An arginine stands out on this target's binding site: a long, positively charged side chain on a strand where its neighbors are mostly isoleucine and glycine. A binder here has to satisfy that charge while covering the greasy surface around it. The target is a DUF1573 domain-containing protein from Desulfobacterales, and the chain shown may be only one domain of it.

Target sequence: MPPGGEGKIGIRIDSKGLSGPPVNKTITVLTSDPNHAELELTITGQVKPIAELSATVIRLTGNAGQEISKTITIAPTPGNPFKIKNVKAEKGMYFRHELVEKKQPDGVSYDLTVHNLKKEKGSYIDKLFIQTDSAISPVLEIRVMGFIRDGS

The binder is a 93-residue minibinder, and it begins as this.

Starting design: DEEDSPYLLVFTIKLKLLGAILEFVIYVNARDRKILLHLAPPKKEGVTPFAIYDPEKNEITFYLRLGPIIYVLTFKQEDPNEFIVSVEAREEN

Co-folded model of the target and the binder:
Amino acid sequence: MPPGGEGKIGIRIDSKGLSGPPVNKTITVLTSDPNHAELELTITGQVKPIAELSATVIRLTGNAGQEISKTITIAPTPGNPFKIKNVKAEKGMYFRHELVEKKQPDGVSYDLTVHNLKKEKGSYIDKLFIQTDSAISPVLEIRVMGFIRDGS
Amino acid sequence: DEEDSPYLLVFTIKLKLLGAILEFVIYVNARDRKILLHLAPPKKEGVTPFAIYDPEKNEITFYLRLGPIIYVLTFKQEDPNEFIVSVEAREEN
């Protein structure tokens, strides 16, 4: 007969509630084995992003004819390393992008730079798809918004 | 700002046995709640952990042999939004 008896001793965690502070629960299990009389079981649950992004929206604001660009950083969250394989725009009509991999003591990070190509006043909304070799999130999305004023 | 970024649920499980602490880390996809990977504690003298993952049940089971007793630690999805970690002990003989 297993120690701990019928019904198993366990801890339930509601995963919908993990967006706040980490949840921590502990139970103590007593066994009939004098050499292992006591077990303590603790579970901690929390939400972490797969990647740390300095921004998830790139806003390109300025006057027509000016050089308008913005750079964001992208780094894998510790415990879930990945590499970026490619970056592709959804429409790609009014901007170009470039990606630079940077070595860090603790791994890699990336600088993603986006350059406005819209030559006339107006606005646009687009996306960048960041393709990764991550098993859990092969694609990350970044919104790109342009607001270009008269250049005169 | 951003709400569509992919997230992980990270569960850290500690099992304390007679002054030793064994730590397990389980990474779960926050969208579909599937177990993605796990980290078991390193092998220690007298403790030889191994794990079996059942993707159909969304369940991982760790087996911890400690002398004549096998401790079975199970982490599984019981409901769409609820996980259970449980432990039981089995005698080999």

The arginine is the target's Arg12, and the binder's Glu82 forms a salt bridge with it. Two binder strands do most of the work. The first, around residues 7 to 17, pairs backbone to backbone with the target strand holding Glu40 to Lys48. The last, around 82 to 91, pairs with the target strand holding Ile9 to Ile13. Between them, binder residues such as Phe11 and Val85 cover target Ile11, Ile13, Leu41 and Ile43. Every structure and every verdict below is a prediction model's opinion of the interface; nothing here has been measured in a lab.

The first mutant carries Arg33→Lys and Ala89→Phe. Arg33, in a loop, hydrogen-bonds to target Ser15, while Ala89, on the last strand, has no lasting contact. The pair is predicted to be beneficial, and this mutant becomes the best design so far. Lys33 only grazes Ser15, but Phe89 now covers Met1, Gly7 and Leu39, and its backbone pairs with Gly7. The large aromatic side chain probably helps by covering nonpolar surface that alanine is too small to reach.

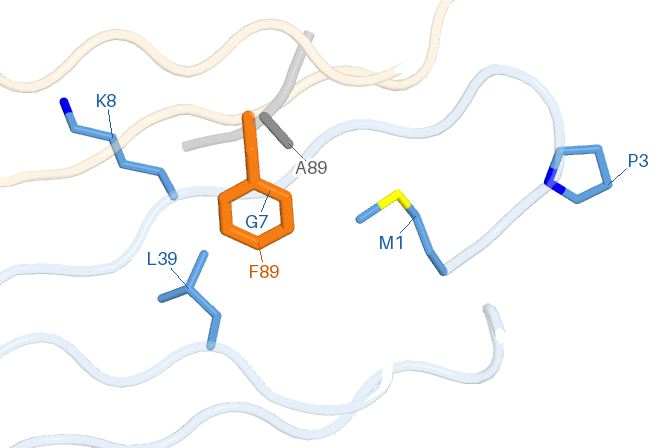
Ala89→Phe on the binder, old side chain in gray and new one in orange, with target Met1, Pro3, Gly7, Lys8 and Leu39 in blue. The close-ups each come from a single predicted structure, whose polar contacts are dashed; the text goes by what most predictions agree on, which may be fewer bonds.

Next come Pro68→Met and Glu88→Asp. Pro68 sits in a loop away from the target; Glu88, on the last strand, makes a salt bridge with target Lys8. Predicted binding is unchanged, so neither mutation is kept. Met68 still finds nothing to touch, and the shorter Asp88 merely skims Gly7 and Lys8. The salt bridge seems to add little in the model's view.

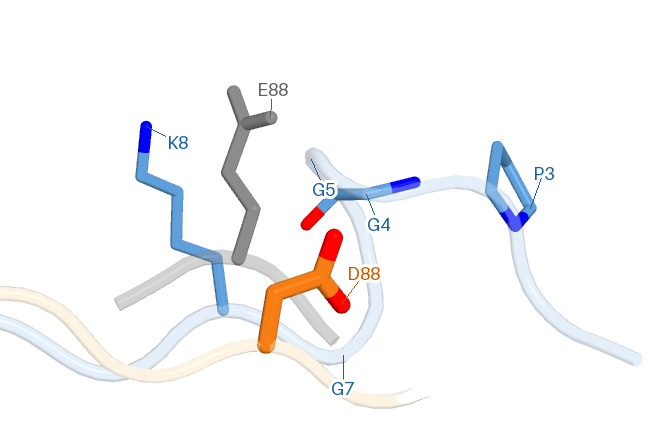
Glu88→Asp on the binder, near target Lys8, Gly7 and the Pro3 to Gly5 loop.

Three mutations arrive together in the next mutant: Pro6→Asn, Leu8→Met and Lys34→Arg. Pro6 pairs its backbone with target Ile50 and touches Ile50 and Ser137. Leu8 pairs with Lys48 and lies against Ile50, Asn80 and Ile136. Lys34 has no lasting contact. The trio ranks better and is carried forward. Asn6 keeps its pairing, and its side chain gains a hydrogen bond to the backbone of Glu141; Met8 keeps Ile50 and Ile136. Asn6's new polar contact is a plausible source of the gain, though the trio doesn't isolate it.

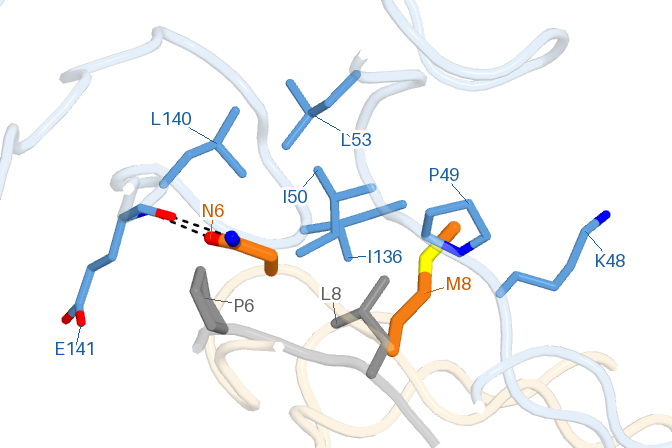
Pro6→Asn and Leu8→Met on the binder, facing target Lys48, Pro49, Ile50, Leu53, Ile136, Leu140 and Glu141.

Thr12→Ser and Lys16→Arg both fall on the first strand. Thr12 pairs its backbone with target Thr44, and Lys16 pairs with Glu40 while its side chain rests against it. Together they are predicted to be neutral, and the best design so far stands. Both backbone pairings survive, and Arg16 adds a salt bridge to Glu40. Lysine already brings a positive charge here, which may be why arginine changes so little.

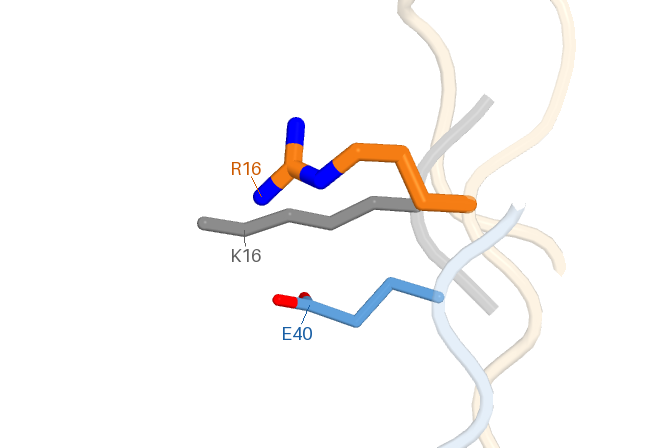
Lys16→Arg on the binder, beside target Glu40.

The next mutant changes the last strand twice, with Phe83→Met and Val87→Gln. Phe83 pairs with target Ile13 and covers Ile13 and Ser15; Val87 pairs with Ile9 and touches Ile43. Computed binding goes down sharply, and both mutations are dropped. Met83 barely meets Ile11, Gln87 ends up against Val29, and both backbone pairings are gone. A polar glutamine suits this nonpolar stretch poorly, which may contribute, but the two changes can't be separated.

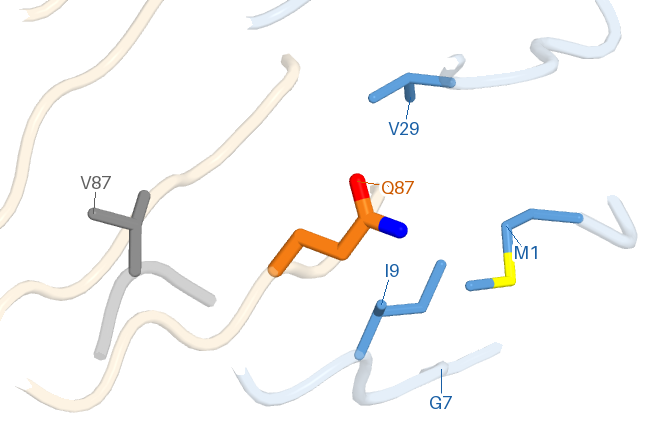
Val87→Gln on the binder, with the old binder laid onto the new pose and target Met1, Gly7, Ile9 and Val29 drawn.

Asp1→Ile, Tyr7→Val and Phe11→Gln come next. Asp1 has no lasting contact. Tyr7 lies against target Leu18, Val47 and Pro49, and Phe11 covers Ile11, Ile13 and Gly45. This mutant ranks far worse and is set aside. Ile1 still touches nothing, Val7 keeps only Val47, and Gln11 just brushes Leu18, Thr44 and Gly45. Putting a polar side chain where an aromatic one covered isoleucines is the likeliest problem, though it isn't tested alone.

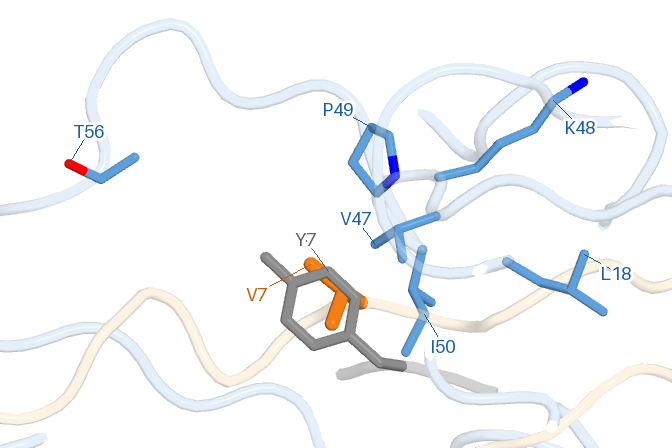
Tyr7→Val on the binder, near target Leu18, Val47, Lys48, Pro49, Ile50 and Thr56.

Another trio follows: Ser5→Glu, Leu17→Asn and Phe89→Met. Ser5's backbone hydrogen-bonds to target Ser137, Leu17 touches His36 and Leu39, and Phe89 covers a patch from Gly5 to Gly7 plus Val29 and Leu39. The modelled interaction gets weaker, and the best design so far is unchanged. Glu5 loses its hydrogen bond. Asn17 keeps Leu39 and gains a hydrogen bond to the backbone of Glu40, while Met89 shifts to Thr31 and Ser32 and loses its pairing with Gly7. Losing the broad aromatic cover at 89 may matter, but any of the three could be to blame.

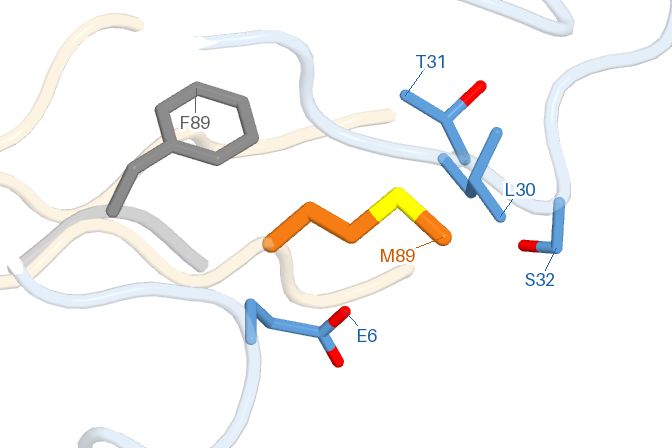
Phe89→Met on the binder, with the old binder laid onto the new pose and target Glu6, Leu30, Thr31 and Ser32 drawn.

Leu36→Ala and Val85→Ile make the next pair. Leu36 touches target Ile136, and Val85, in the middle of the last strand, pairs with Ile11 and rests against it. Predicted binding is improved, and this mutant becomes the best design so far. Ala36 still meets Ile136. Ile85 keeps Ile11 and also reaches Leu41 and Ile43, so its slightly larger nonpolar side chain is the probable reason, with the caveat that the mutations were tried together.

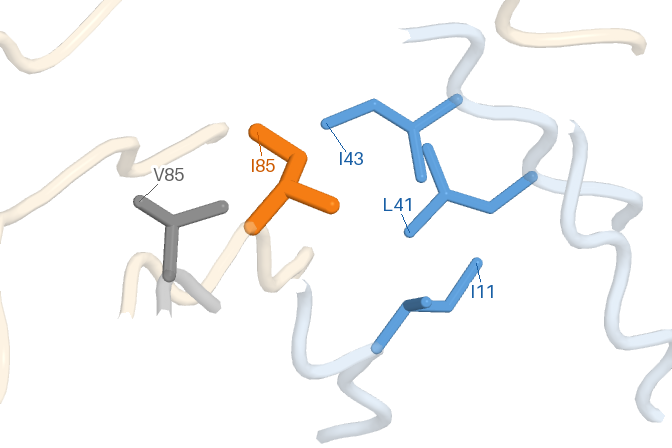
Val85→Ile on the binder, with the old binder laid onto the new pose and target Ile11, Leu41 and Ile43 drawn.

Ser5→Ala, Asn6→Tyr and Ile69→Val are tried on top of that. Ser5 hydrogen-bonds to target Ser137 through its backbone and to the backbone of Val139 through its side chain. Asn6 pairs with Ile50, touches Leu140 and bonds to the backbone of Glu141. Ile69 touches His36. The trio is predicted to be deleterious and goes no further. Ala5 loses both hydrogen bonds, Val69 loses His36, and Tyr6 keeps its own bonds but swaps Leu140 for Leu53 and Thr56. Tyrosine's bulk may disturb this corner, though the contacts don't single it out.

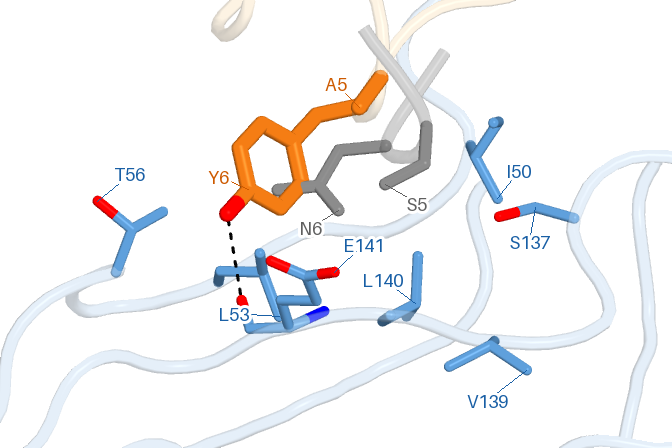
Ser5→Ala and Asn6→Tyr on the binder, facing target Ile50, Leu53, Thr56, Ser137, Val139, Leu140 and Glu141.

The following mutant has Tyr7→Lys and Val87→Leu. Tyr7 touches target Val47 and Pro49, while Val87 mainly contributes its backbone pairing with Ile9. The result is neutral by prediction, so the best design so far stays put. Lys7 keeps Val47 but not Pro49; Leu87 keeps the pairing and lays its side chain on Ile9. Leucine is as nonpolar as valine, which fits the small effect.

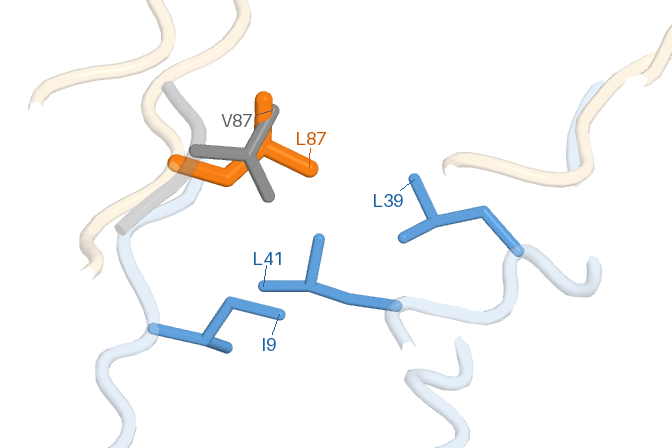
Val87→Leu on the binder, near target Ile9, Leu39 and Leu41.

Leu17→Tyr and Phe83→Tyr put two tyrosines on the outer strands. Leu17 touches target Leu39; Phe83 pairs with Ile13 and covers Ser15. Computed binding holds level, and neither is adopted. Tyr17 spreads over His36, Glu38 and Leu39, while Tyr83 pairs with Ile11 instead of Ile13 and leaves Ser15. Position 83 does stay aromatic, which may help it tolerate the change.

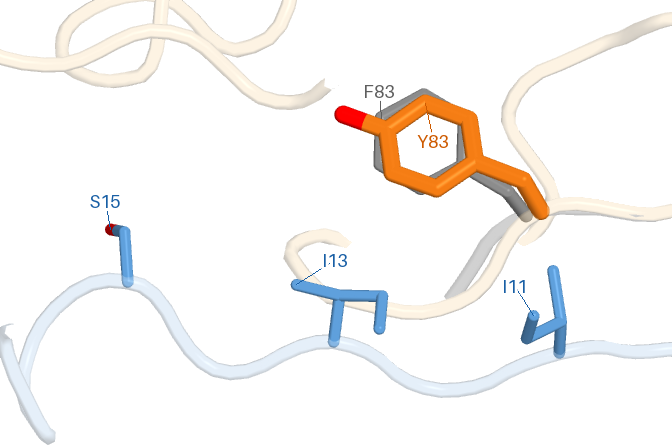
Phe83→Tyr on the binder, near target Ile11, Ile13 and Ser15.

Val10→Asn and Asn81→Ser are next. Val10 pairs with target Gln46 and lies on Lys48. Asn81, in the loop before the last strand, makes two backbone hydrogen bonds with Ser15 and touches Lys16. This mutant ranks far worse and is discarded. The model no longer settles on a trustworthy placement for the binder, so there are no new contacts to interpret. Asparagine is a polar swap for valine, but which mutation does the damage is unknown.

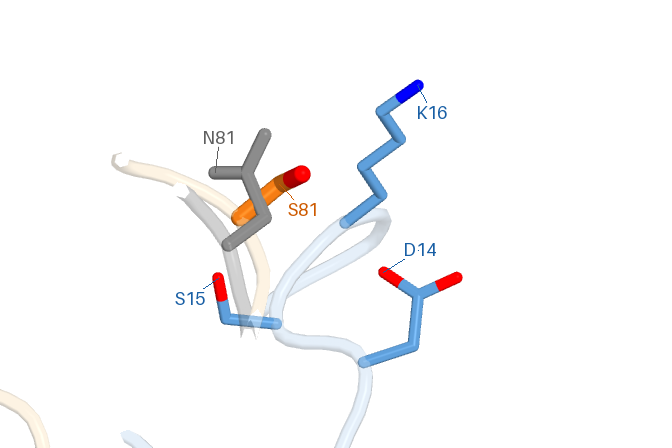
Asn81→Ser on the binder, near target Asp14, Ser15 and Lys16.

Ile85→Leu is paired with Glu91→Ser. Ile85 pairs with target Ile11 and covers Ile11, Leu41 and Ile43; Glu91's side chain hydrogen-bonds to the backbone of Gly4. The two make no real difference to predicted binding, and the best design so far remains. Leu85 keeps the pairing, Leu41 and Ile43, and Ser91 only grazes Gly4. Leucine matches isoleucine in size and greasiness, so a flat result is unsurprising.

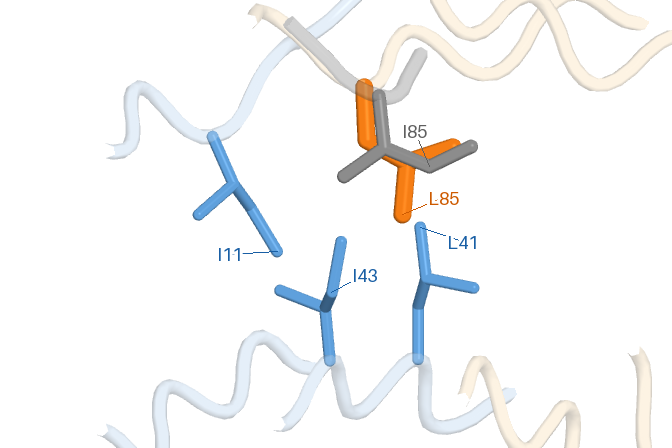
Ile85→Leu on the binder, near target Ile11, Leu41 and Ile43.

Ser5→Ala returns, now with Asn29→Ser. Ser5 bonds to Ser137 and Val139 as before, and Asn29 hydrogen-bonds to target Ser137 and to the backbone of Ile136. The pair is predicted to be neutral and isn't carried forward. Ala5 keeps its backbone bond to Ser137 but loses the one to Val139, and Ser29 only brushes Ile136. The lost side-chain hydrogen bonds look expendable here.

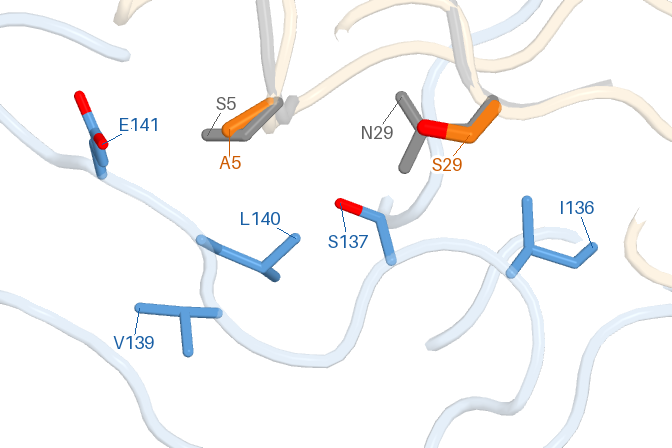
Ser5→Ala and Asn29→Ser on the binder, near target Ile136, Ser137, Val139, Leu140 and Glu141.

Asn29→Gly comes with another Val87→Leu. The starting contacts are the same: Asn29 bonds to Ile136 and Ser137, and Val87 pairs with Ile9. This time predicted binding is reduced, and the mutant is dropped. Gly29 grazes Ile136 much as Ser29 does, and Leu87 keeps its pairing and gains Leu39. Elsewhere, Phe11 lets go of Ile43 and Gly45, but the contacts don't show why.

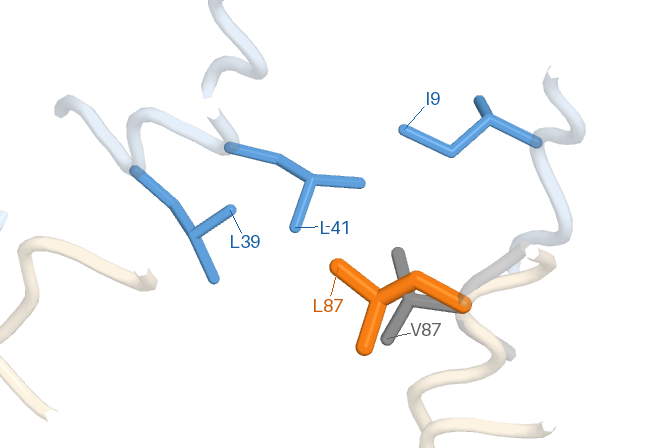
Val87→Leu on the binder, this time alongside Asn29→Gly, with target Ile9, Leu39 and Leu41 drawn.

Val28→Ala and Glu91→His follow. Val28 only skims target Ile136, and Glu91 holds its hydrogen bond to the backbone of Gly4. The modelled interaction is neither stronger nor weaker, and the best design so far stays. Ala28 skims Ile136 as before, and His91 gives up the hydrogen bond to lie against Pro3 and Gly4. Exchanging a polar contact for a flatter aromatic one may roughly balance out.

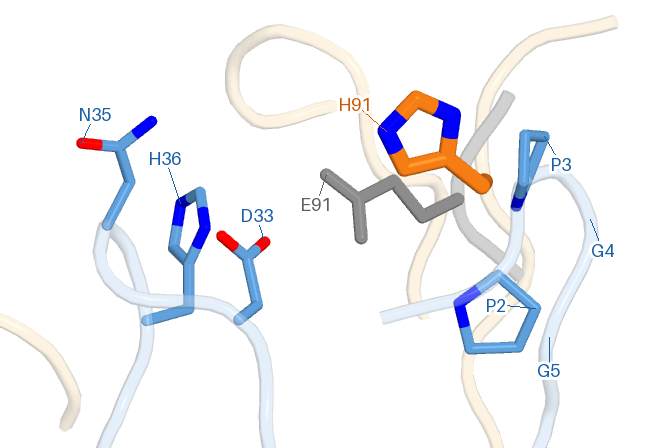
Glu91→His on the binder, near target Pro2 to Gly5, Asp33, Asn35 and His36.

The last mutant combines Asn81→Asp, Val87→Leu and Glu91→Ile. Asn81 bonds to target Ser15 and touches Lys16, Val87 pairs with Ile9, and Glu91 bonds to Gly4. It ranks worse, and all three are left out. Yet Asp81 keeps its contacts and adds a side-chain hydrogen bond to Ser15, Leu87 gains Leu39, and Ile91 pairs its backbone with Gly4 and Gly5. These local gains don't explain the drop; lost contacts from Phe11 and Phe75 to Ile43 are the only visible hint.

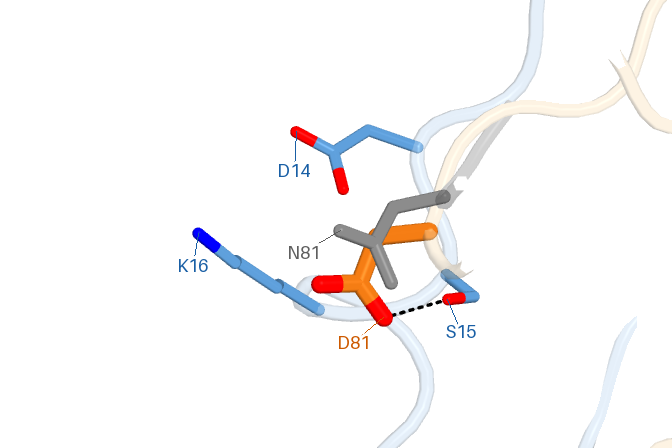
Asn81→Asp on the binder, near target Asp14, Ser15 and Lys16.

So the overall best is the mutant that brought in Ala36 and Ile85, on top of Lys33, Phe89, Asn6, Met8 and Arg34. It is predicted to be far better than the starting design.

Final design: DEEDSNYMLVFTIKLKLLGAILEFVIYVNARDKRIALHLAPPKKEGVTPFAIYDPEKNEITFYLRLGPIIYVLTFKQEDPNEFIISVEFREEN

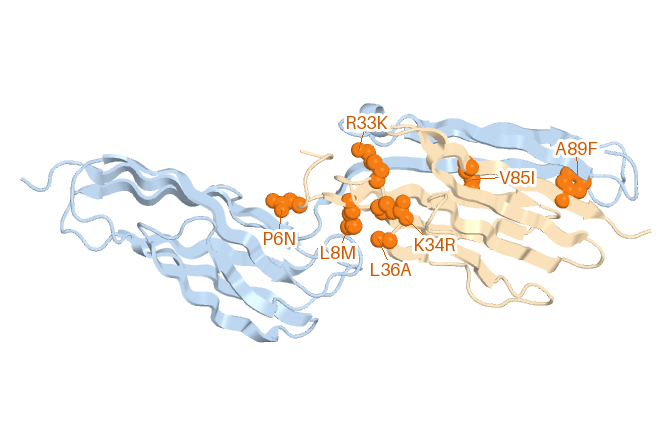
The whole final complex, target in pale blue and binder in pale orange, with the side chains that differ from the start shown as orange spheres.

What does this target want from a binder? The predictions favor two strands that keep their backbone pairing, one along target Glu40 to Ile50 and the other along Gly7 to Ser15. Between them, the side chains should be nonpolar. Position 11 appears to want its phenylalanine, since glutamine there belongs to a mutant that falls far. Position 85 favors isoleucine, with leucine close behind. Position 87 suits valine; leucine is neutral in one pairing and part of two weaker mutants, and glutamine appears in a much weaker one. Position 83 accepts phenylalanine or tyrosine, and position 89 favors phenylalanine over alanine and probably over methionine.

At the edge, asparagine at position 6 looks better than proline or tyrosine, though always in company. Several polar contacts seem negotiable: positions 16, 88 and 91 each take a substitute without a clear cost in at least one mutant. Glu82's salt bridge with target Arg12 is present from start to finish but never tested, so keeping it is the cautious choice. What the predictions advise against is placing polar side chains on the nonpolar middle, or assuming that one more hydrogen bond at the rim will make up for weaker cover there.